User: The target is a plasmid stabilization protein with this sequence: MSLTYQLTLNRDAIKFVAKQERAVQERIRKSLLGLTVRPPVGDIRPMKGYDKRFRLRVGSYRILFEINHQEQVIYILAIDNRGDIY

The starting binder is an antibody Fv: VH: EVQLVESGGGLVQPGGSLRLSCAASGFTFRFYLMNWVRQAPGKGLEWVGEIDIESDGYTTHYAESVKGRFTISRDDSKNSLYLQMNSLKTEDTAVYYCARTRFILNPDGYGYYQVDPWGQGTTVTVSS VL: DIVMTQTPLSLSVTPGQPASISCKSSQSLQSPLFSNNLNWVLQKPGQSPQRLIYEASKRASGVPDRFSGSGSGTDFTLKISRVEAEDVGVYYCMQTLSDLTFGQGTKLEIK

Backbone model:
Amino acid sequence: MSLTYQLTLNRDAIKFVAKQERAVQERIRKSLLGLTVRPPVGDIRPMKGYDKRFRLRVGSYRILFEINHQEQVIYILAIDNRGDIY
Amino acid sequence: EVQLVESGGGLVQPGGSLRLSCAASGFTFRFYLMNWVRQAPGKGLEWVGEIDIESDGYTTHYAESVKGRFTISRDDSKNSLYLQMNSLKTEDTAVYYCARTRFILNPDGYGYYQVDPWGQGTTVTVSS
Amino acid sequence: DIVMTQTPLSLSVTPGQPASISCKSSQSLQSPLFSNNLNWVLQKPGQSPQRLIYEASKRASGVPDRFSGSGSGTDFTLKISRVEAEDVGVYYCMQTLSDLTFGQGTKLEIK
Repeated sequence: MSLTYQLTLNRDAIKFVAKQERAVQERIRKSLLGLTVRPPVGDIRPMKGYDKRFRLRVGSYRILFEINHQEQVIYILAIDNRGDIY
Repeated sequence: EVQLVESGGGLVQPGGSLRLSCAASGFTFRFYLMNWVRQAPGKGLEWVGEIDIESDGYTTHYAESVKGRFTISRDDSKNSLYLQMNSLKTEDTAVYYCARTRFILNPDGYGYYQVDPWGQGTTVTVSS
Repeated sequence: DIVMTQTPLSLSVTPGQPASISCKSSQSLQSPLFSNNLNWVLQKPGQSPQRLIYEASKRASGVPDRFSGSGSGTDFTLKISRVEAEDVGVYYCMQTLSDLTFGQGTKLEIK
């Protein structure tokens, strides 16, 4: 039972997180959950040239995502270590 | 309403080719993993393969039984999933289903995949 | 590859009586990122598969509460408290942790 935004990840994002140490996994997980609340929590910046596409910074990691407000879904498109998301 | 509809099945000789389609509606297709699953007559369900989304480069994975012969693709502008089947064998005779895969992140921060909906299937018969 | 093993492969049940199906996986379906990735799927005669249980124990929308799932790690059970005629079909366990892998299926019939 949740009326908040649903969060979905692609395969590569899940695989990237799976390779990290447990402390990093927990930090990324917590930061992703921060995107599902209103107002969202975290160091979030819009991507230039994209409507509804954003990045979230978590230490040296960056998380690329899009938001669909009509469906109330947040799509995690990529998770990577700094400089590789573009 | 979320729907998946397969088409393109038929009768084909061994060594032949066939292309299946899966039309999606009622959701934002470009954001979801898609799978093909088949069922031979009188047999159980067998995974065929999957395709990921654009941000992963449309990465595909295949069951060993179809590698090198089958190719999964998608056209996000047409909300469509495809299965190109080449070098068909009699053991490829089956009903072919497409299915959407959703990853869900629980409030505790752990997640799981759900596979729904399933299409109604399209029948491929490979017979000499 | 994760191997899924179902028992029994066939059940014949008198209406109103309970049924129980076991599913064992060759590897734990839990991991640091995942809760139980065990699903139960029902294929009624002449129909496509439909979702029944997810996360080992959660009923999909519209599934009657006579269906229940339990288990964790490698051992899972689907129970039907009172079998009805509409429950006829083939039940599959399916793991979603690494690709998709199905059990052999359990055919449920009415005596």

Where does it sit?

Model: All structures and binding changes here are computational predictions, not experimental observations. HC and LC denote the antibody's heavy and light chains, each numbered sequentially.

HC CDR-H1 lies against the target's strand residues Glu66, Tyr75 and Leu77. Acidic CDR-H2 meets target Asn10, Arg11 and Asp12, where a loop enters a helix. CDR-H3 follows the target strand from Gln6 to Leu9, while LC CDR-L1 covers the target's helical Ile14, Val17 and Ala18.

User: What happens with HC F31D and R102P?

Model: HC Phe31 rests against target Glu66, Tyr75 and Leu77, and HC Arg102 hydrogen-bonds to target Gln6. The design ranks far worse than the start, which remains the working design. No reliable pose emerges. Aspartate may repel Glu66 and proline may distort CDR-H3, but their effects are not separated.

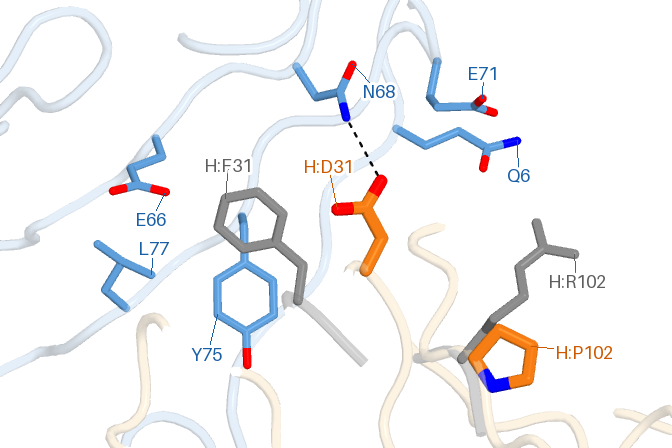
HC F31D and R102P near target Gln6, Glu66, Tyr75 and Leu77, with old side chains gray, new ones orange and target residues blue. Here and below, any dashes link polar atoms that lie close in one sampled model; the text goes by what most predictions agree on, which may be fewer bonds.

User: And HC D108L?

Model: HC Asp108, in CDR-H3, only grazes target Arg29. Computed binding stays about level, so the mutation is not kept. HC Leu108 hydrogen-bonds to Arg29 through its backbone, which needs no particular side chain and may explain the indifference.

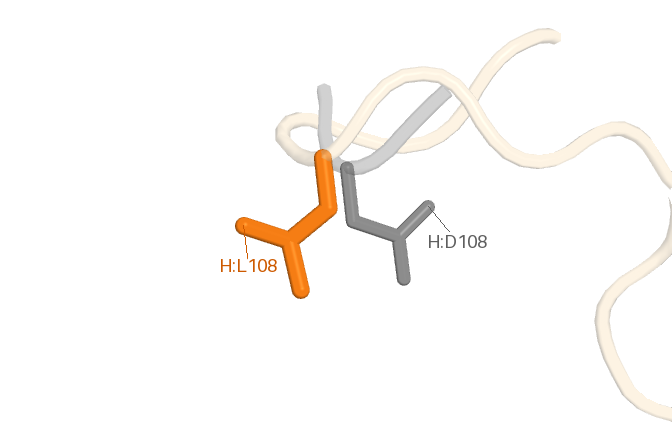
HC D108L, with no target residue near enough to draw.

User: What about HC F31D with LC D99M?

Model: HC Phe31 covers the target patch around Tyr75, while LC Asp99 in CDR-L3 just brushes target Arg11. This design is expected to be a much weaker binder and cannot be placed with confidence. Suspicion falls on the recurring aspartate beside target Glu66, although the LC mutation could contribute.

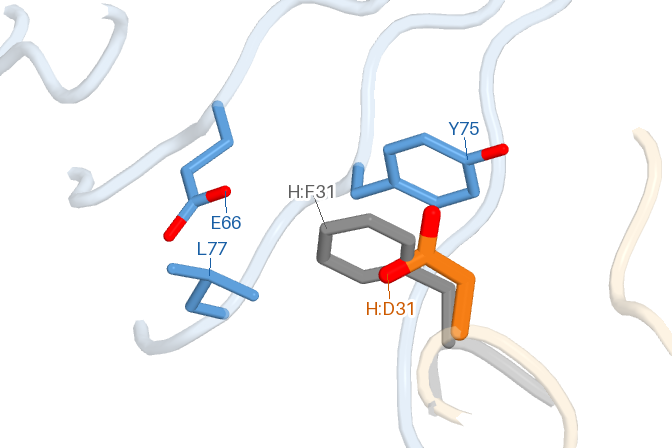
HC F31D laid onto the working design's pose, beside target Glu66, Tyr75 and Leu77.

User: How does HC D52F fare?

Model: HC Asp52 in CDR-H2 lies against target Arg11. Computed binding goes down sharply, with no dependable pose. A bulky, uncharged ring probably fits poorly where a small acid complements the arginine.

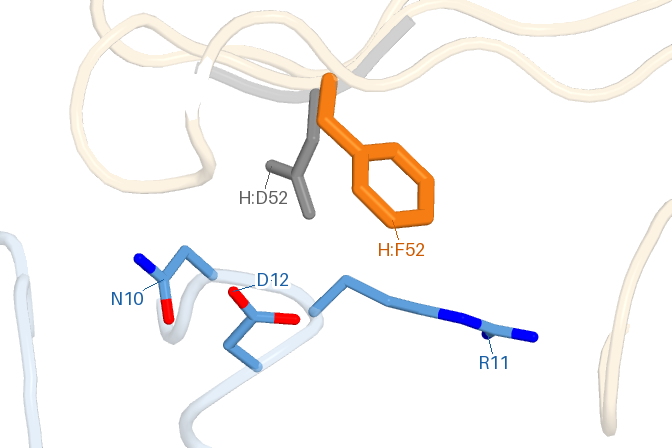
HC D52F beside target Asn10, Arg11 and Asp12.

User: What do HC F31N and E50D do together?

Model: HC Phe31 touches target Glu66, Tyr75 and Leu77, and HC Glu50 in CDR-H2 forms a salt bridge with target Arg11. The pair ranks better and becomes the working design.

HC Asn31 retains only the Tyr75 contact. HC Asp50 keeps the salt bridge, and HC His61 gains a hydrogen bond to Arg11 as HC Tyr113 stops packing against it. The shorter acid may seat the arginine more favorably, though neither mutation is tested alone.

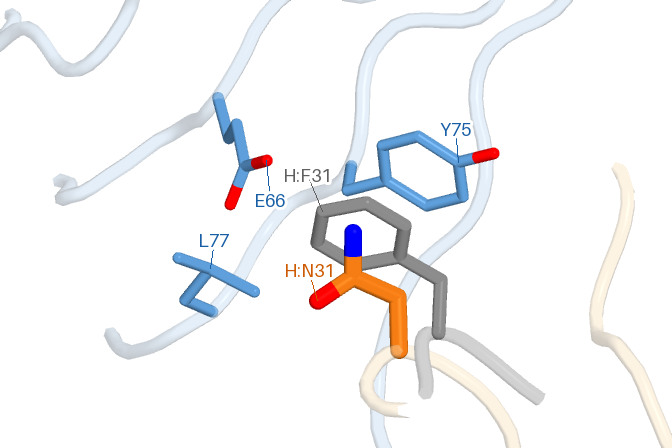
HC F31N against target Glu66, Tyr75 and Leu77.

User: From there, what about HC L33Y?

Model: HC Leu33 in CDR-H1 leans on target Arg11. Computed binding goes down, so leucine stays. The tyrosine touches target Asn10 and Arg11 and hydrogen-bonds to the latter's backbone. These added contacts do not explain the decline, though the larger ring might crowd the site.

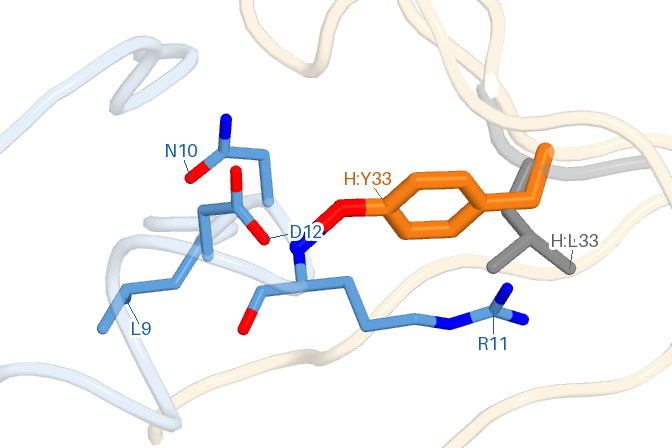
HC L33Y near target Leu9, Asn10, Arg11 and Asp12.

User: And HC D50E with D108L?

Model: HC Asp50 is salt-bridged to target Arg11, and HC Asp108 skims target Arg29. The design ranks far worse and is set aside.

HC Glu50 still makes the bridge, but Arg11 loses its packing with HC Asp52 and its hydrogen bond with HC His61. HC Leu108 has no lasting contact. Since D108L alone is neutral in the starting design, the likelier cause is glutamate's extra length disturbing the arrangement around Arg11.

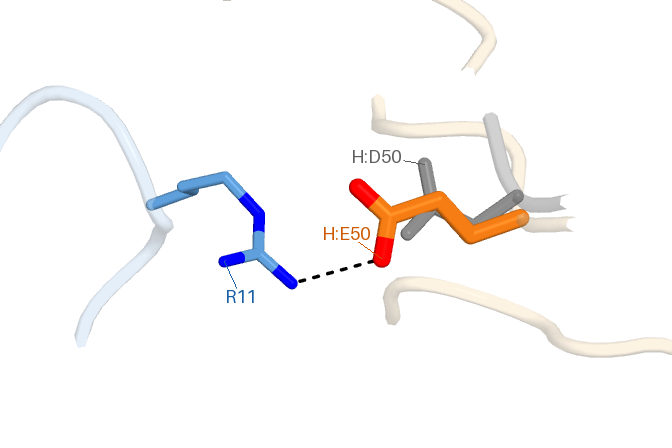
HC D50E beside target Arg11.

User: What does HC N31D do by itself?

Model: HC Asn31 sits against target Tyr75. With aspartate there, the antibody is expected to be a much weaker binder, and its pose is uncertain. The two side chains are nearly the same size, which points to charge, plausibly repulsion from target Glu66. That also fits both earlier designs containing HC Asp31.

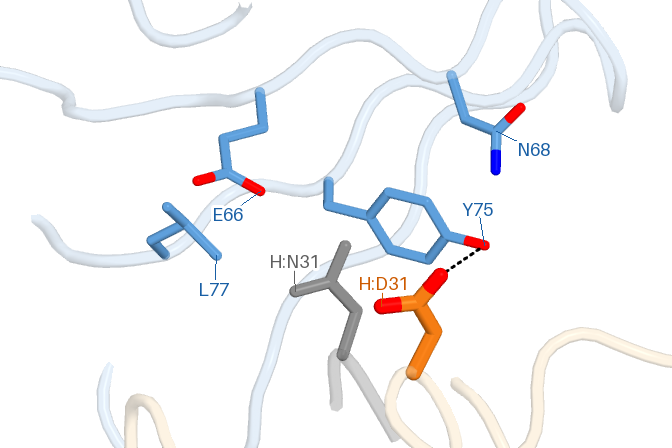
HC N31D among target Glu66, Asn68, Tyr75 and Leu77.

User: How about HC G109M with LC P32V?

Model: HC Gly109 in CDR-H3 lightly touches target Arg29 and Leu33, and LC Pro32 in CDR-L1 meets target Gln25. The ranking is essentially unchanged, and neither mutation is carried forward. Neither new residue holds a steady contact, suggesting that these positions contribute little.

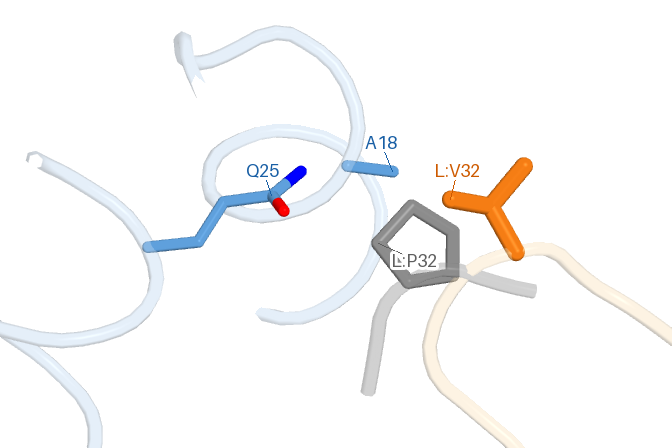
LC P32V near target Ala18 and Gln25.

User: What follows from HC D52Q and I53M?

Model: In the working design, HC Asp52 packs and forms a salt bridge with target Arg11, while lying near the like-charged target Asp12. HC Ile53 touches target Asn10. Computed binding goes down steeply, leaving no trustworthy pose. Losing the acid probably costs more than any relief of repulsion, as HC D52F also suggests, but methionine may share the blame.

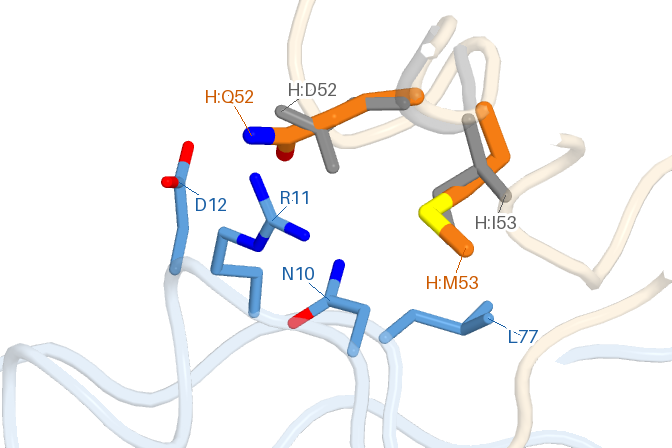
HC D52Q and I53M near target Asn10, Arg11, Asp12 and Leu77.

User: And HC N31I with Y32V?

Model: HC Asn31 and Tyr32 both contact target Tyr75, with Tyr32 also hydrogen-bonding to it. This design ranks worse and is not kept. HC Ile31 reaches target Tyr75 and Leu77, but HC Val32 makes no consistent contact, and HC Ser55 loses its hydrogen bond to target Asn10. Those losses may outweigh the added hydrophobic packing.

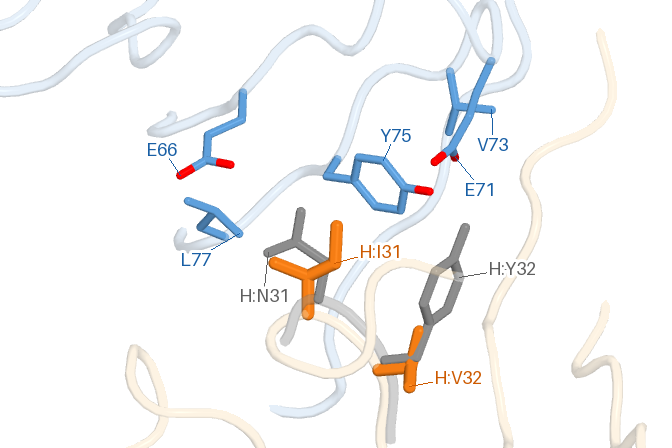
HC N31I and Y32V facing target Glu66, Val73, Tyr75 and Leu77.

User: What about HC N31F with G111P?

Model: HC Asn31 touches target Tyr75, while HC Gly111 in CDR-H3 has no stable target contact. Computed binding goes up, making this the working design, with HC Asp50 retained.

The restored HC Phe31 spans target Glu66, Tyr75 and Leu77, and HC Pro111 just reaches target Leu9. Nearby, HC Leu105 gains packing with Leu9 and HC Tyr110 with target Arg29, though HC Tyr113 leaves target Ile14. Broader aromatic coverage, a stiffer loop or both could be responsible.

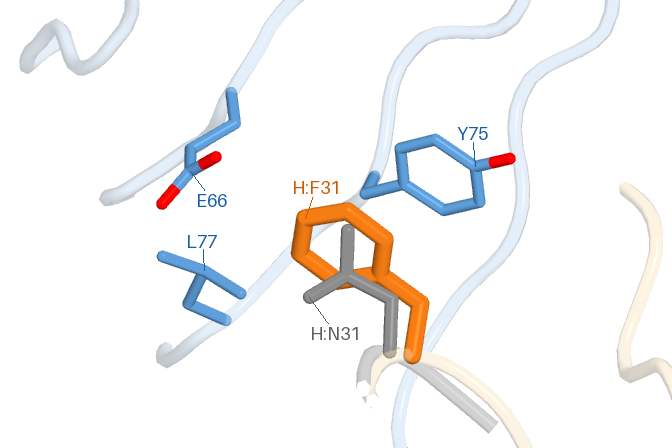
HC N31F against target Glu66, Tyr75 and Leu77.

User: How does HC T101A compare?

Model: HC Thr101, near the base of CDR-H3, makes no persistent contact with the target. The mutant is expected to be a stronger binder and takes over as the working design.

Alanine also stays off the target. HC Ser55 regains its hydrogen bond to target Asn10 and HC Asp56 settles against target Arg11, while HC Phe31 loses target Leu77 and HC Tyr32 loses target Tyr75. This mixed exchange gives no clear explanation, so the effect may come indirectly through loop shape.

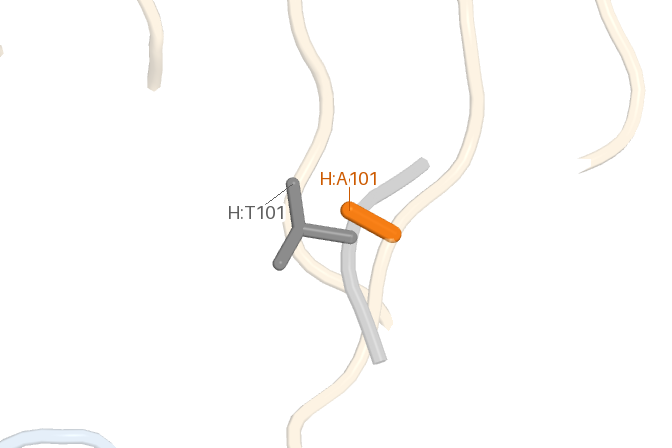
HC T101A, with no target residue close enough to show.

User: What happens with HC I104V and LC L33Y?

Model: HC Ile104 contacts target Gln6, and LC Leu33 covers target Val17, Ala18 and Gln25. Computed binding hardly moves, so the working design stands. HC Val104 keeps Gln6, LC Tyr33 keeps Ala18 and Gln25, and HC Pro111 picks up target Ile14. Largely preserved packing probably accounts for the tie.

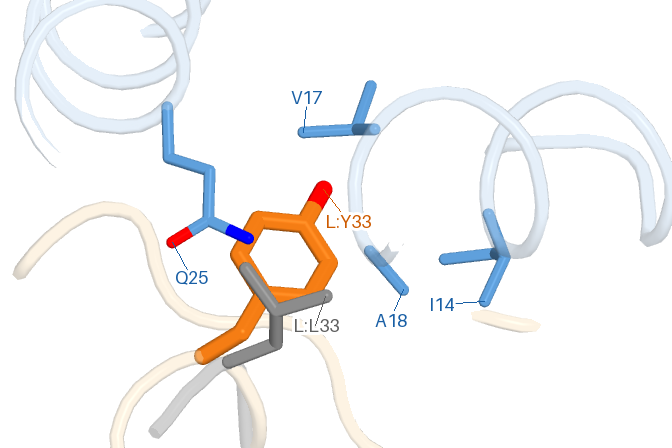
LC L33Y beside target Ile14, Val17, Ala18 and Gln25.

User: And HC F31N with R102V?

Model: HC Phe31 now rests on target Glu66 and Tyr75. HC Arg102 hydrogen-bonds to target Gln6 and touches target Thr8. The design ranks about the same and is not adopted. HC Asn31 keeps Tyr75 and HC Val102 keeps Thr8, while HC Thr28 and Tyr32 gain contacts with Tyr75 that may offset the losses.

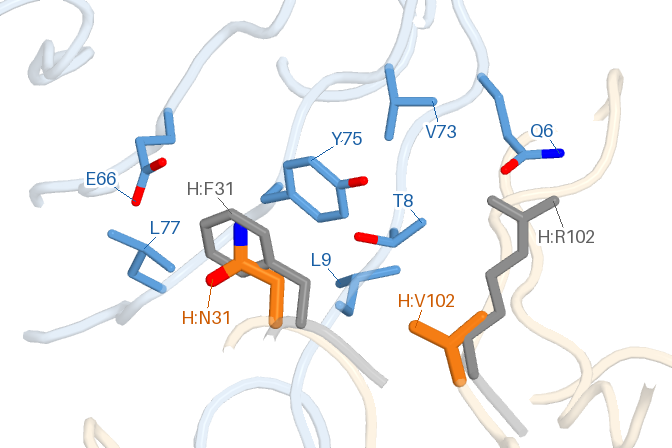
HC F31N and R102V near target Gln6, Thr8, Glu66 and Tyr75.

User: Which design ranks best overall?

Model: It is the one carrying HC E50D, T101A and G111P: VH: EVQLVESGGGLVQPGGSLRLSCAASGFTFRFYLMNWVRQAPGKGLEWVGDIDIESDGYTTHYAESVKGRFTISRDDSKNSLYLQMNSLKTEDTAVYYCARARFILNPDGYPYYQVDPWGQGTTVTVSS VL: DIVMTQTPLSLSVTPGQPASISCKSSQSLQSPLFSNNLNWVLQKPGQSPQRLIYEASKRASGVPDRFSGSGSGTDFTLKISRVEAEDVGVYYCMQTLSDLTFGQGTKLEIK

It ranks far better than the start, and its interface is predicted with confidence.

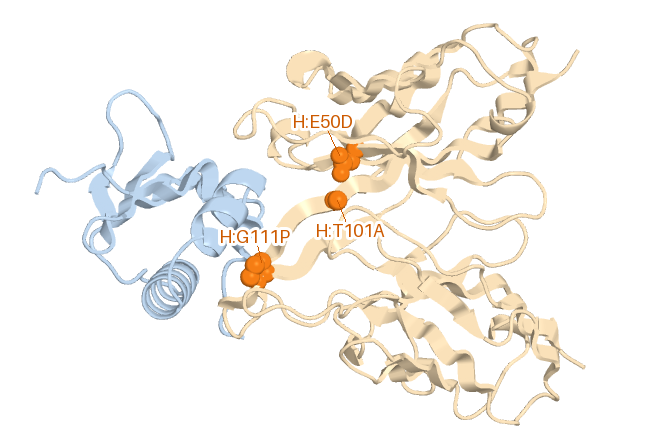
The whole final complex, with the target pale blue, the binder pale orange and side chains that differ from the start as orange spheres.

User: So what does this target want from a binder?

Model: The predictions favor short acids around target Arg11. HC Asp50 and Asp52 supply salt bridges, while HC Ser55 and Asp56 hydrogen-bond to neighboring target Asn10. Against target Tyr75, they favor an uncharged residue at HC position 31, with phenylalanine and asparagine both accommodated, next to HC Arg30 pairing with target Glu66.

In CDR-H3, HC Phe103 and Leu105 make backbone hydrogen bonds to the target strand and place hydrophobic side chains on target Ile14, Leu7 and Leu32. HC Ala101, and possibly Pro111, seem to help indirectly. LC Leu33 and Phe34 add hydrophobic cover on the target helix.

The predictions argue against aspartate at HC position 31, tyrosine at HC position 33 and replacing HC Asp52. From paired mutations only, they also discourage lengthening HC Asp50 or shrinking HC Tyr32. Suitable charge and reach appear to matter more here than simply adding contacts.